Shaping a minibinder against an AbiEi antitoxin domain

A tyrosine on a target helix, with three binder side chains resting against it at the outset, was the most distinctive residue of this site. The target was an AbiEi antitoxin C-terminal domain-containing protein from Gracilimonas sp., and the binder was a 63-residue minibinder that met it with two helices. All structures and outcomes here were computed, and none was measured.

Target sequence: MRLKQGVYCVIPYEEDPGNYMPEWHVLPEYLVSDGEYYIGYYSAMEIHNLITQPSLKEQVVVSKQVKPSIQKIKDVTFQFIYHNEKHFFGYKKKWINSYDKVWCSDLEKTLVDCLYKPDYAGGIVEVARGLYKRKDDISYDKLLEYIIKFDSQVVIKRLGFILEMLEIETDIIPKLQKLKTASFTVLDTELPKKGKMYSRWSIRQNLDTETIKSAINT

Starting binder: MSPEEERELKMRRLMHLSALIQELQAELREAGNPDAPADQAEARTYQTVLRNAQKKYRELAAQ

Here is the predicted structure of the unmutated complex.
Amino acid sequence: MRLKQGVYCVIPYEEDPGNYMPEWHVLPEYLVSDGEYYIGYYSAMEIHNLITQPSLKEQVVVSKQVKPSIQKIKDVTFQFIYHNEKHFFGYKKKWINSYDKVWCSDLEKTLVDCLYKPDYAGGIVEVARGLYKRKDDISYDKLLEYIIKFDSQVVIKRLGFILEMLEIETDIIPKLQKLKTASFTVLDTELPKKGKMYSRWSIRQNLDTETIKSAINT
Amino acid sequence: MSPEEERELKMRRLMHLSALIQELQAELREAGNPDAPADQAEARTYQTVLRNAQKKYRELAAQ
């Protein structure tokens, strides 16, 4: 690494346990040349303190497709994930350290995105753990507004299932039930597509309830 | 924000861009044979990103 001045010598890439935010979160601004971006999925979960294990993969939601969609710079893999106009919303500038702001999905949109594609979020267990950890910080009215705009049955069904299983009391649950269709979707796409059918939320439950409940207690 | 804090933020962003530019230049030196189609595509990707980073550096430095 080359420094123009000794600014990096203050804390030159030495990380402590409370500083999992390497400079890599600031790089997507410079890697996306056309269209807009926001840091999303697992990377946004890290920024929102929804996870316990950092990653060397930076996930970047983009409004125009980036080719190649996977780019490696040194030790970090950048994964560019296209969202069409209907799904590209709910982001704001967020401080990641004392000096740097980045575009990142807000708390509620991070949850919507992660429920939409759990493969980019470390799976349903991680999403459920993060949701539970921040359950009192979530605006459930805003989350519902986002879900209606996003218009994805898999998000509706996964969210409704998770909220009830975690015994989170919110008046959006009956509203999600009204929006739900009868077709079935698999709970966690990272896992084998098997398991019992849970008709209340039209979910093929390939992840047992005890696994999720055990994760939120750790 | 004070003018001194704004100057420090600007310098920090310029240093981030300088480090990225140097890394992209190193990646281009290691991109392999430029006559091979796969190496050409990889090199074009790094060249595009490098150009954008250099442009952003110049724009920020001119402020």
């Amino acid at each position: 690494m080359r420094l123009k001045q000794g600014v990096y010598c203050v804390i030159p890439y030495e990380e402590d346990p409370g500083n999992y935010m390497p400079e890599w979160h600031v790089l997507p601004e410079y890697l996306v040349s056309d269209g807009e971006y926001y840091i999303g999925y697992y990377s946004a979960m890290e920024i929102h303190n929804l996870i316990t294990q950092p990653s060397l993969k930076e996930q970047v939601v983009v409004s125009k497709q980036v080719k190649p969609s996977i780019q490696k710079i040194k030790d970090v893999t950048f994964q560019f994930i296209y969202h069409n106009e209907k799904h590209f919303f709910g982001y704001k500038k967020k401080w990641i350290n004392s000096y740097d702001k980045v575009w990142c999905s807000d708390l509620e949109k991070t949850l919507v995105d992660c429920l939409y594609k759990p493969d980019y979020a470390g799976g349903i267990v991680e999403v459920a753990r993060g949701l539970y950890k921040r359950k009192d910080d979530i605006s459930y009215d805003k989350l519902l507004e986002y879900i209606i705009k996003f218009d994805s049955q898999v998000v509706i069904k996964r969210l409704g299932f998770i909220l009830e299983m975690l015994e989170i009391e919110t008046d959006i649950i009956p509203k999600l039930q009204k929006l739900k269709t009868a077709s079935f979707t698999v709970l966690d796409t990272e896992l084998p597509k098997k398991g019992k059918m849970y008709s209340r939320w039209s979910i093929r439950q390939n992840l047992d309830t005890e696994t999720i409940k055990s994760a939120i207690n750790t | 924000m004070s003018p001194e804090e704004e100057r420090e933020l600007k310098m920090r962003r310029l240093m981030h861009l300088s480090a990225l530019i140097q890394e992209l230049q190193a990646e281009l030196r290691e991109a392999g044979n430029p006559d091979a189609p796969a190496d050409q595509a990889e090199a074009r990707t790094y060249q595009t990103v490098l150009r954008n980073a250099q442009k952003k550096y110049r724009e920020l430095a001119a402020q």

That tyrosine was target Tyr30, and its partners were binder Leu17, Leu20 and Lys56. The binder's first helix also reached target Tyr99 and Lys74, while its second lay along target Leu31, Ser33 and Pro68. Each mutant was made from the incumbent, the best design up to that point, and compared with it. All mutations were in the binder.

1. Under Arg13Glu/Met15Gln/Glu23Asp/Val49Arg, interaction with the target was predicted to be disfavoured. On the first helix, Arg13 had grazed target Glu29 and Tyr30, Met15 had lacked a steady partner, and Glu23 had rested against target Lys74. Val49, on the second, had touched target Leu31. Putting a charge beside that leucine may have been costly, but the mutant could not be placed reliably, and no single mutation could be blamed.

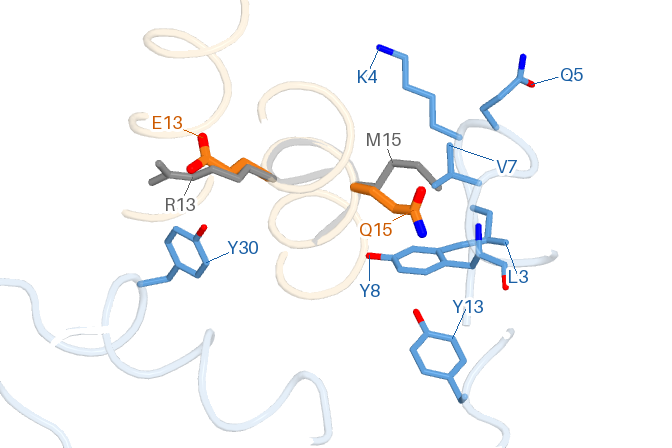
Met15Gln and Arg13Glu laid onto the earlier design's pose, with old side chains gray, new ones orange and target residues, including Tyr8, Tyr13 and Tyr30, blue. Only one of the repeated predictions is pictured each time, with dashes for its possible hydrogen bonds; the discussion ignores those that don't recur across predictions.

2. Edited by Leu9Met, the binder was expected to bind about as strongly as before. Leu9, on the first helix, had leaned on target Tyr99. Methionine is a similarly sized, more flexible hydrophobic residue, but the mutant's pose was too uncertain to show whether it kept that contact. The starting design stayed.

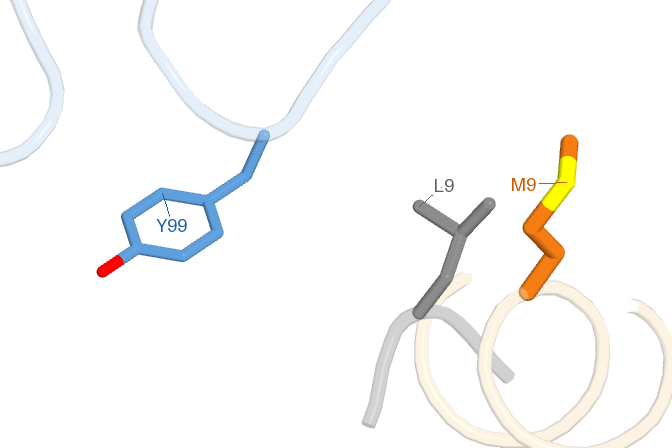
Leu9Met beside target Tyr99.

3. Against the target, Leu17Tyr made for a worse predicted binder. Leu17 had been a first-helix partner of target Tyr30. A rigid ring with a polar tip may have fitted poorly in the leucine's space, although no dependable pose emerged to support that reading.

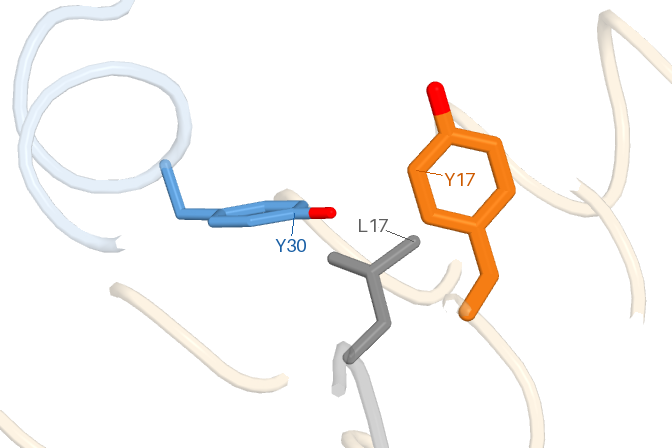
Leu17Tyr beside target Tyr30.

4. Modelled engagement of the target by Glu23Trp/Ala53Val intensified greatly. Glu23 had touched only target Lys74, whereas Trp23 lay against target Tyr20, Pro22, Trp24, Ile73 and Lys74. A broad indole suits such a surface of rings and aliphatic carbon. On the second helix, Val53 reached target Tyr30, where alanine had made no steady contact.

The binder also shifted. Its Glu27 gained a salt bridge to target Lys74 and its Thr45 met target Ile73, while His16 left target Val26, and Leu17 and Leu20 left target Tyr30. The contacts suggested a large role for the tryptophan, but the two mutations were not separated. This mutant became the incumbent.

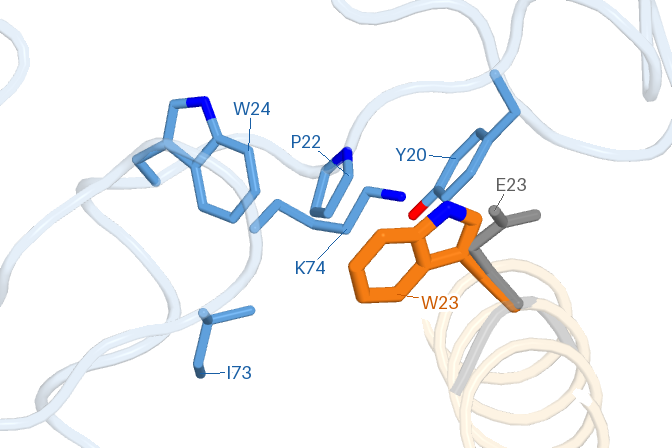
Glu23Trp among target Tyr20, Pro22, Trp24, Ile73 and Lys74, with the old binder laid onto the new pose.

5. Under Tyr46Met, interaction with the target was predicted to be favoured. Tyr46, on the second helix, had touched target Ile73 and hydrogen-bonded to the backbone of target Lys74. Met46 kept only the isoleucine contact, and binder Glu42 now reached Ile73 too. A flexible nonpolar chain perhaps fitted the branched isoleucine better than a ring did, enough to outweigh the lost hydrogen bond. Met46 was carried forward.

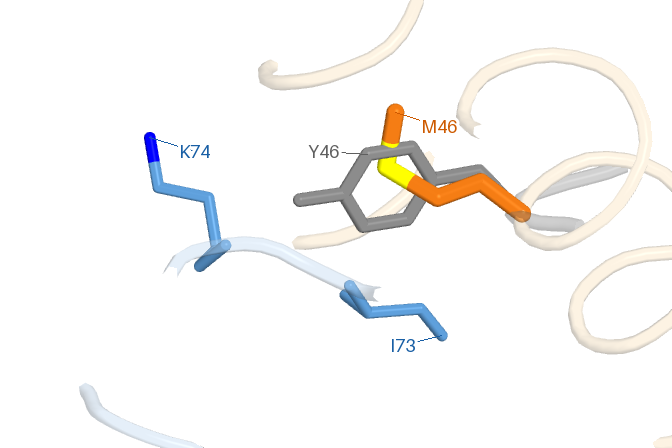
Tyr46Met beside target Ile73 and Lys74.

6. With Arg12Asp, the binder was expected to bind about as strongly as the incumbent. Arg12, on the first helix, had lain against target Tyr99. The short aspartate only brushed that ring, while binder His16 gained a hydrogen bond to it. Since even a charge reversal was tolerated, the arginine seemed to contribute little, or else the new bond compensated. The mutation was not kept.

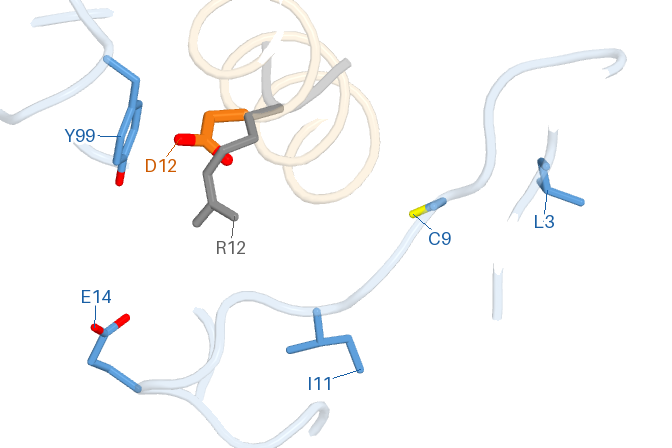
Arg12Asp with target Tyr99, Glu14 and Ile11 among the residues shown.

7. Leu20Phe/Thr45Val made for a worse binder in the prediction. Phe20 kept the leucine's contacts with target Pro22 and Leu27 and added target Tyr30. On the second helix, Val45 kept the threonine's contact with target Ile73 and added target Gln71. The pose moved, so the larger ring may have pushed the binder off a better seating, though the loss of the threonine hydroxyl could also have mattered. More contacts did not mean a better design.

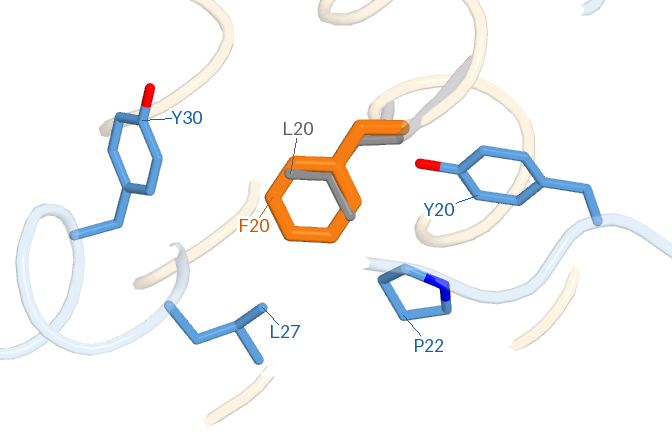
Leu20Phe among target Tyr20, Pro22, Leu27 and Tyr30.

8. Computed engagement of the target by Arg12Tyr/Lys56Arg persisted essentially unchanged. Tyr12 still touched target Tyr99, and also met target Tyr8 and hydrogen-bonded to its backbone. Arg56, on the second helix, rested on target Tyr30 as the lysine had, a natural exchange between long cationic chains. Binder Gln22 and Trp23 reached target Tyr13. The contacts did not explain why these additions brought no gain, and the incumbent stayed.

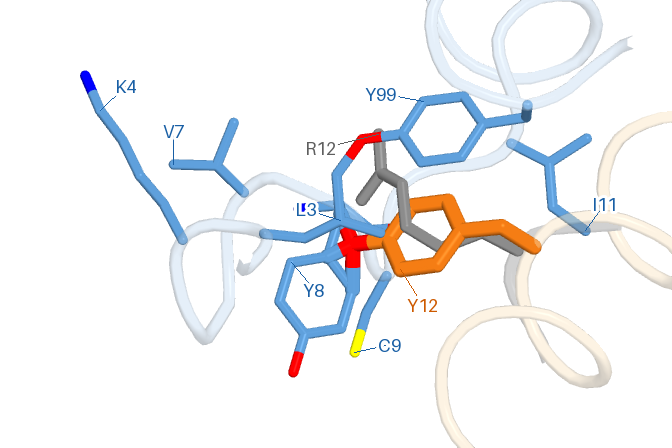
Arg12Tyr with target Tyr8, Tyr99 and neighbouring residues.

9. Under Glu8Leu/Arg13Glu/Glu27Asp/Glu42Tyr, interaction with the target was predicted to be strongly disfavoured. Glu8 had had no steady partner, and Arg13 had only skimmed target Tyr99. The other two residues had both held target Lys74: Glu27 by a salt bridge from the first helix, and Glu42 by a backbone hydrogen bond from the second, where it also touched target Ile73. Shortening one acid and replacing the other with a ring could have loosened that hold, but with no trustworthy pose and four mutations, the cause stayed open.

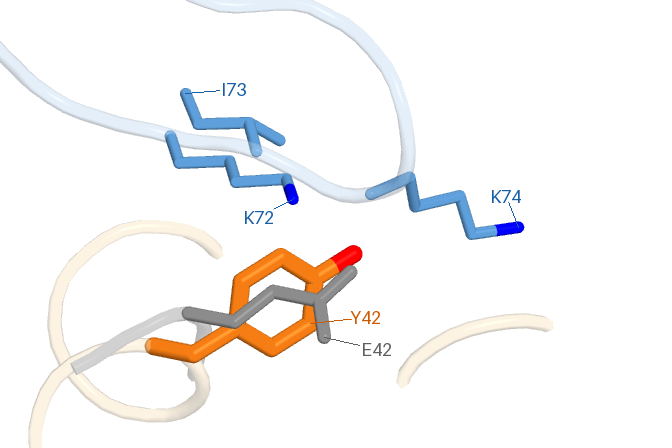
Glu42Tyr beside target Lys72, Ile73 and Lys74.

10. Edited by Arg12Lys, the binder was expected to hold the target about as firmly. Lysine preserved the positive charge and the long aliphatic stem, and it lay against target Tyr99 just as arginine had. The guanidinium group thus appeared dispensable, and the incumbent was retained.

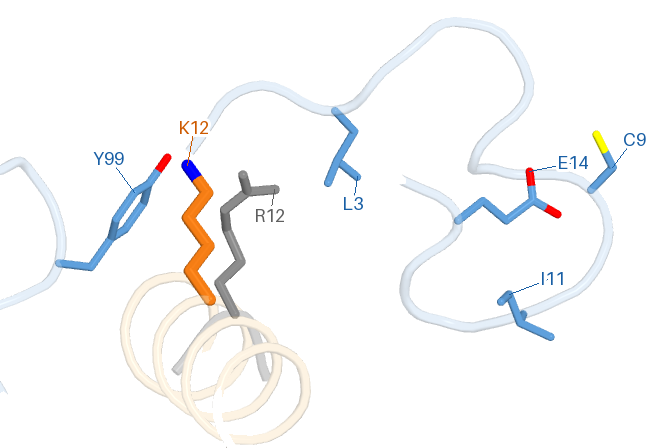
Arg12Lys with target Tyr99, Glu14 and Ile11 among the residues shown.

11. Against the target, Asn52Gln made for a practically unchanged predicted binder. Asn52, on the second helix, had touched target Tyr30 and hydrogen-bonded to its backbone. Glutamine, longer by one methylene, kept the touch but lost the bond. That bond was probably worth little, as is common when water can take its place. Asn52 stayed.

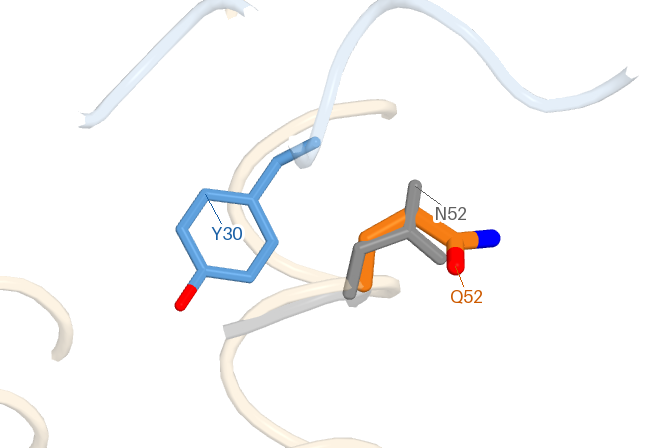
Asn52Gln beside target Tyr30.

12. Modelled engagement by Ala19Ser held at about the same level. Both small side chains sat against target Tyr20 from the first helix, so there was apparently room for a hydroxyl but no reward for it. Binder His16 again gained a hydrogen bond to target Tyr99, and the incumbent again remained.

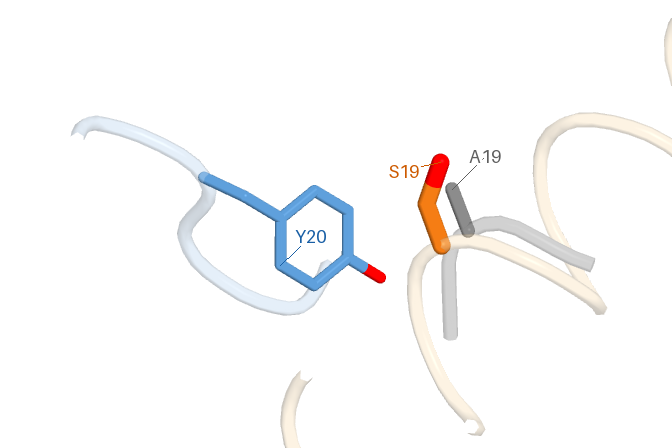
Ala19Ser beside target Tyr20.

13. Under Arg12His/Leu20Tyr, the predicted interaction was heavily disfavoured. His12 kept the contact with target Tyr99. The new tyrosine at binder position 20 still touched target Pro22, but lost target Leu27 and met target Tyr20 and Val26 instead. The pose shifted, with binder His16 hydrogen-bonding to target Tyr20 and binder Trp23 meeting target Met21. Position 12 had been tolerant, so suspicion fell on position 20. As in mutant 7, a ring there accompanied a displaced binder, although neither ring was tested alone.

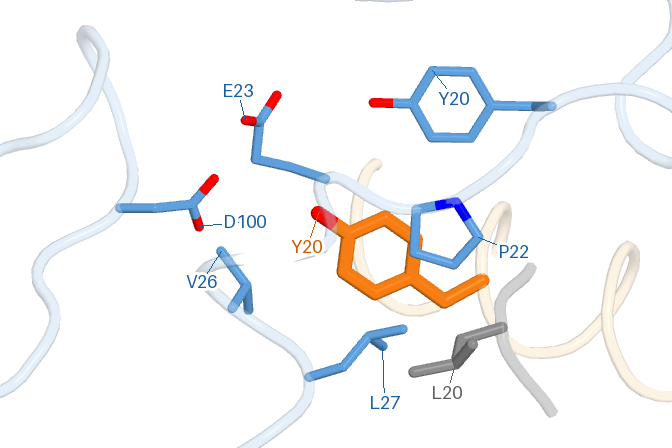
Leu20Tyr among target Tyr20, Pro22, Val26 and Leu27.

14. With Glu8Arg, the binder was expected to bind much as before. Neither side chain made a steady contact with the target from this early part of the first helix, which probably explained why reversing the charge mattered so little. The mutation was not carried forward.

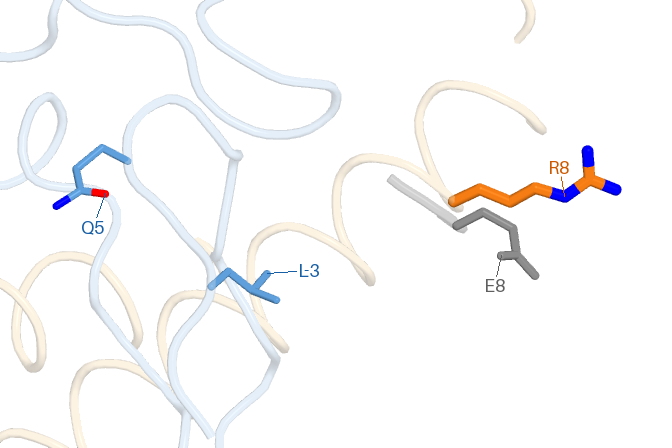
Glu8Arg with target Leu3 and Gln5.

15. Glu8Asp/Arg13Lys/His16Leu/Lys56Ile made for a far worse predicted binder. Asp8 remained out of contact. Lys13 traded a faint touch on target Tyr99 for a salt bridge to target Asp100. Leu16 lay against target Tyr99, whereas histidine had grazed target Tyr20, and Ile56 kept the contact with target Tyr30. These contacts did not account for the decline. Losing the polar ring at 16 or the positive charge at 56 might have contributed, but neither change was isolated.

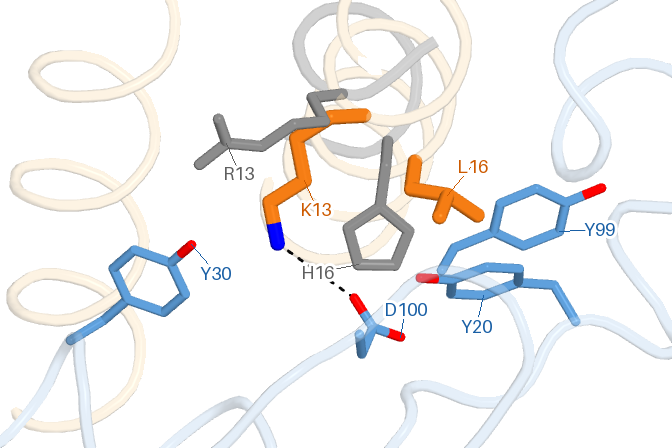
His16Leu and Arg13Lys with target Tyr20, Tyr30, Tyr99 and Asp100.

16. Computed engagement of the target by Arg12Ser/Met15Glu/Ala26Arg/Asn52Gly intensified. Ser12 retained only a light touch on target Tyr99, Glu15 lost methionine's faint contact with target Pro12, and Arg26 just reached target Pro17, where alanine had had no partner. Gly52 gave up the hydrogen bond to target Tyr30 and most of the contact.

Elsewhere, binder His16 hydrogen-bonded to target Tyr99, Ala19 met target Tyr13, and Thr45 met target Leu31. Smaller residues at 12 and 52 may have let the helices settle closer, but no one mutation could be credited, and the His16 bond had appeared twice before without a gain. This mutant became the incumbent, with all four mutations.

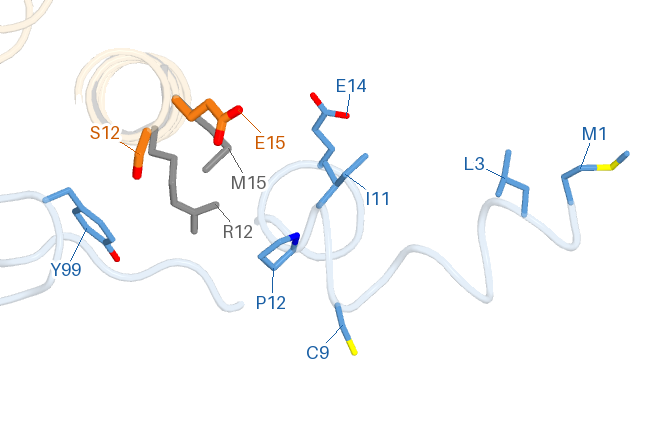
Arg12Ser and Met15Glu with target Pro12, Glu14 and Tyr99 among the residues shown.

17. Under Glu42Asp, interaction with the target was predicted to be largely unaffected. Glu42 had touched target Ile73 and hydrogen-bonded to the backbone of target Lys74. The shorter aspartate did neither and merely brushed target Lys72. Those glutamate contacts therefore seemed inessential, which also argued against their loss alone explaining mutant 9. Glu42 stayed.

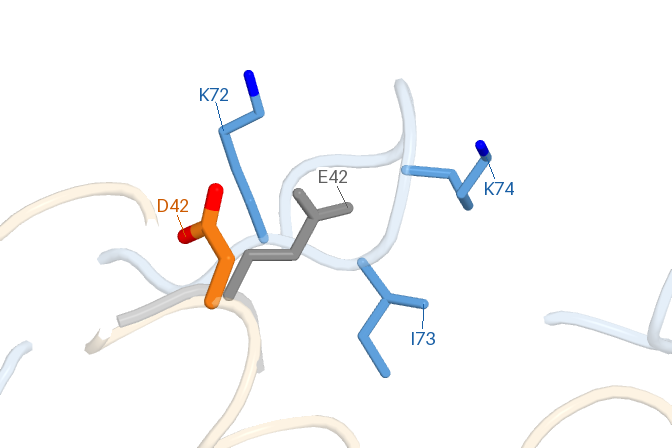
Glu42Asp beside target Lys72, Ile73 and Lys74.

18. Edited by Trp23Arg/Val53Leu, the binder was expected to bind much less strongly. Trp23 had spanned target Tyr20, Pro22, Ile73 and Lys74, whereas Arg23 touched only target Met21. Leu53 kept valine's contact with target Tyr30. The binder shifted: Leu9 left target Tyr99, Ala19 left target Tyr13, and His16 moved its hydrogen bond from target Tyr99 to Asp100, while Ser12 bonded to Tyr99. A flexible cation was probably a poor substitute for the indole on this largely nonpolar patch, though the bulkier leucine could have shared the blame.

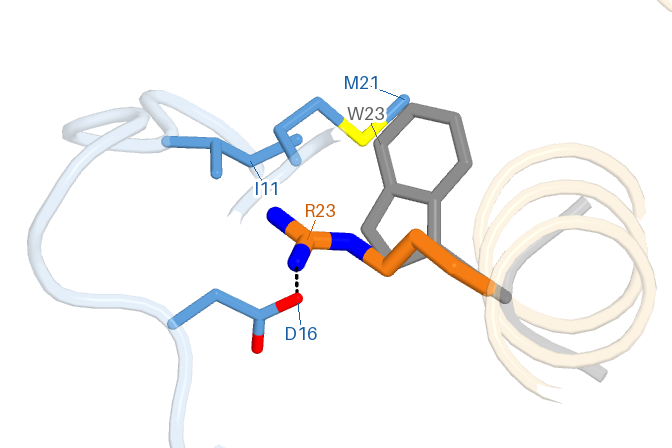
Trp23Arg with target Ile11, Asp16 and Met21, the old binder laid onto the new pose.

The best design overall was mutant 16, which carried Arg12Ser/Met15Glu/Glu23Trp/Ala26Arg/Tyr46Met/Asn52Gly/Ala53Val relative to the start. It was predicted to be a far better binder than the starting design, and its interface was modelled with confidence.

Final binder: MSPEEERELKMSRLEHLSALIQWLQRELREAGNPDAPADQAEARTMQTVLRGVQKKYRELAAQ

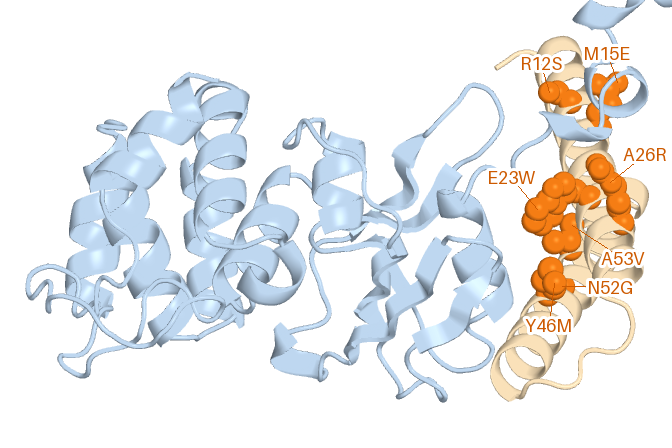
The whole final complex, with the target pale blue, the binder pale orange and the side chains that differ from the start as orange spheres.

For this target, the predictions favoured a nonpolar core built around binder Trp23, covering target Tyr20, Pro22, Ile73 and Lys74, with leucine at binder position 20 against target Pro22 and Leu27. On the second helix they favoured methionine over tyrosine at 46, facing target Ile73, and compact Thr45, Val49 and Val53 across target Leu31 and Tyr30. At the rim of the best model, binder Glu27 paired with target Lys74 and binder Lys56 with target Glu29, while binder Leu9, Arg13 and His16 surrounded target Tyr99. The separate worth of these rim contacts was not established.

Binder positions 8, 12, 19, 42 and 52 tolerated substitution, and extra contacts or hydrogen bonds were no guarantee of a predicted gain. The predictions counselled against tyrosine at 17, tested only in the starting design, and, on the weaker evidence of combined mutations, against aromatic rings at 20, arginine at 23 or 49, and glutamate at 13.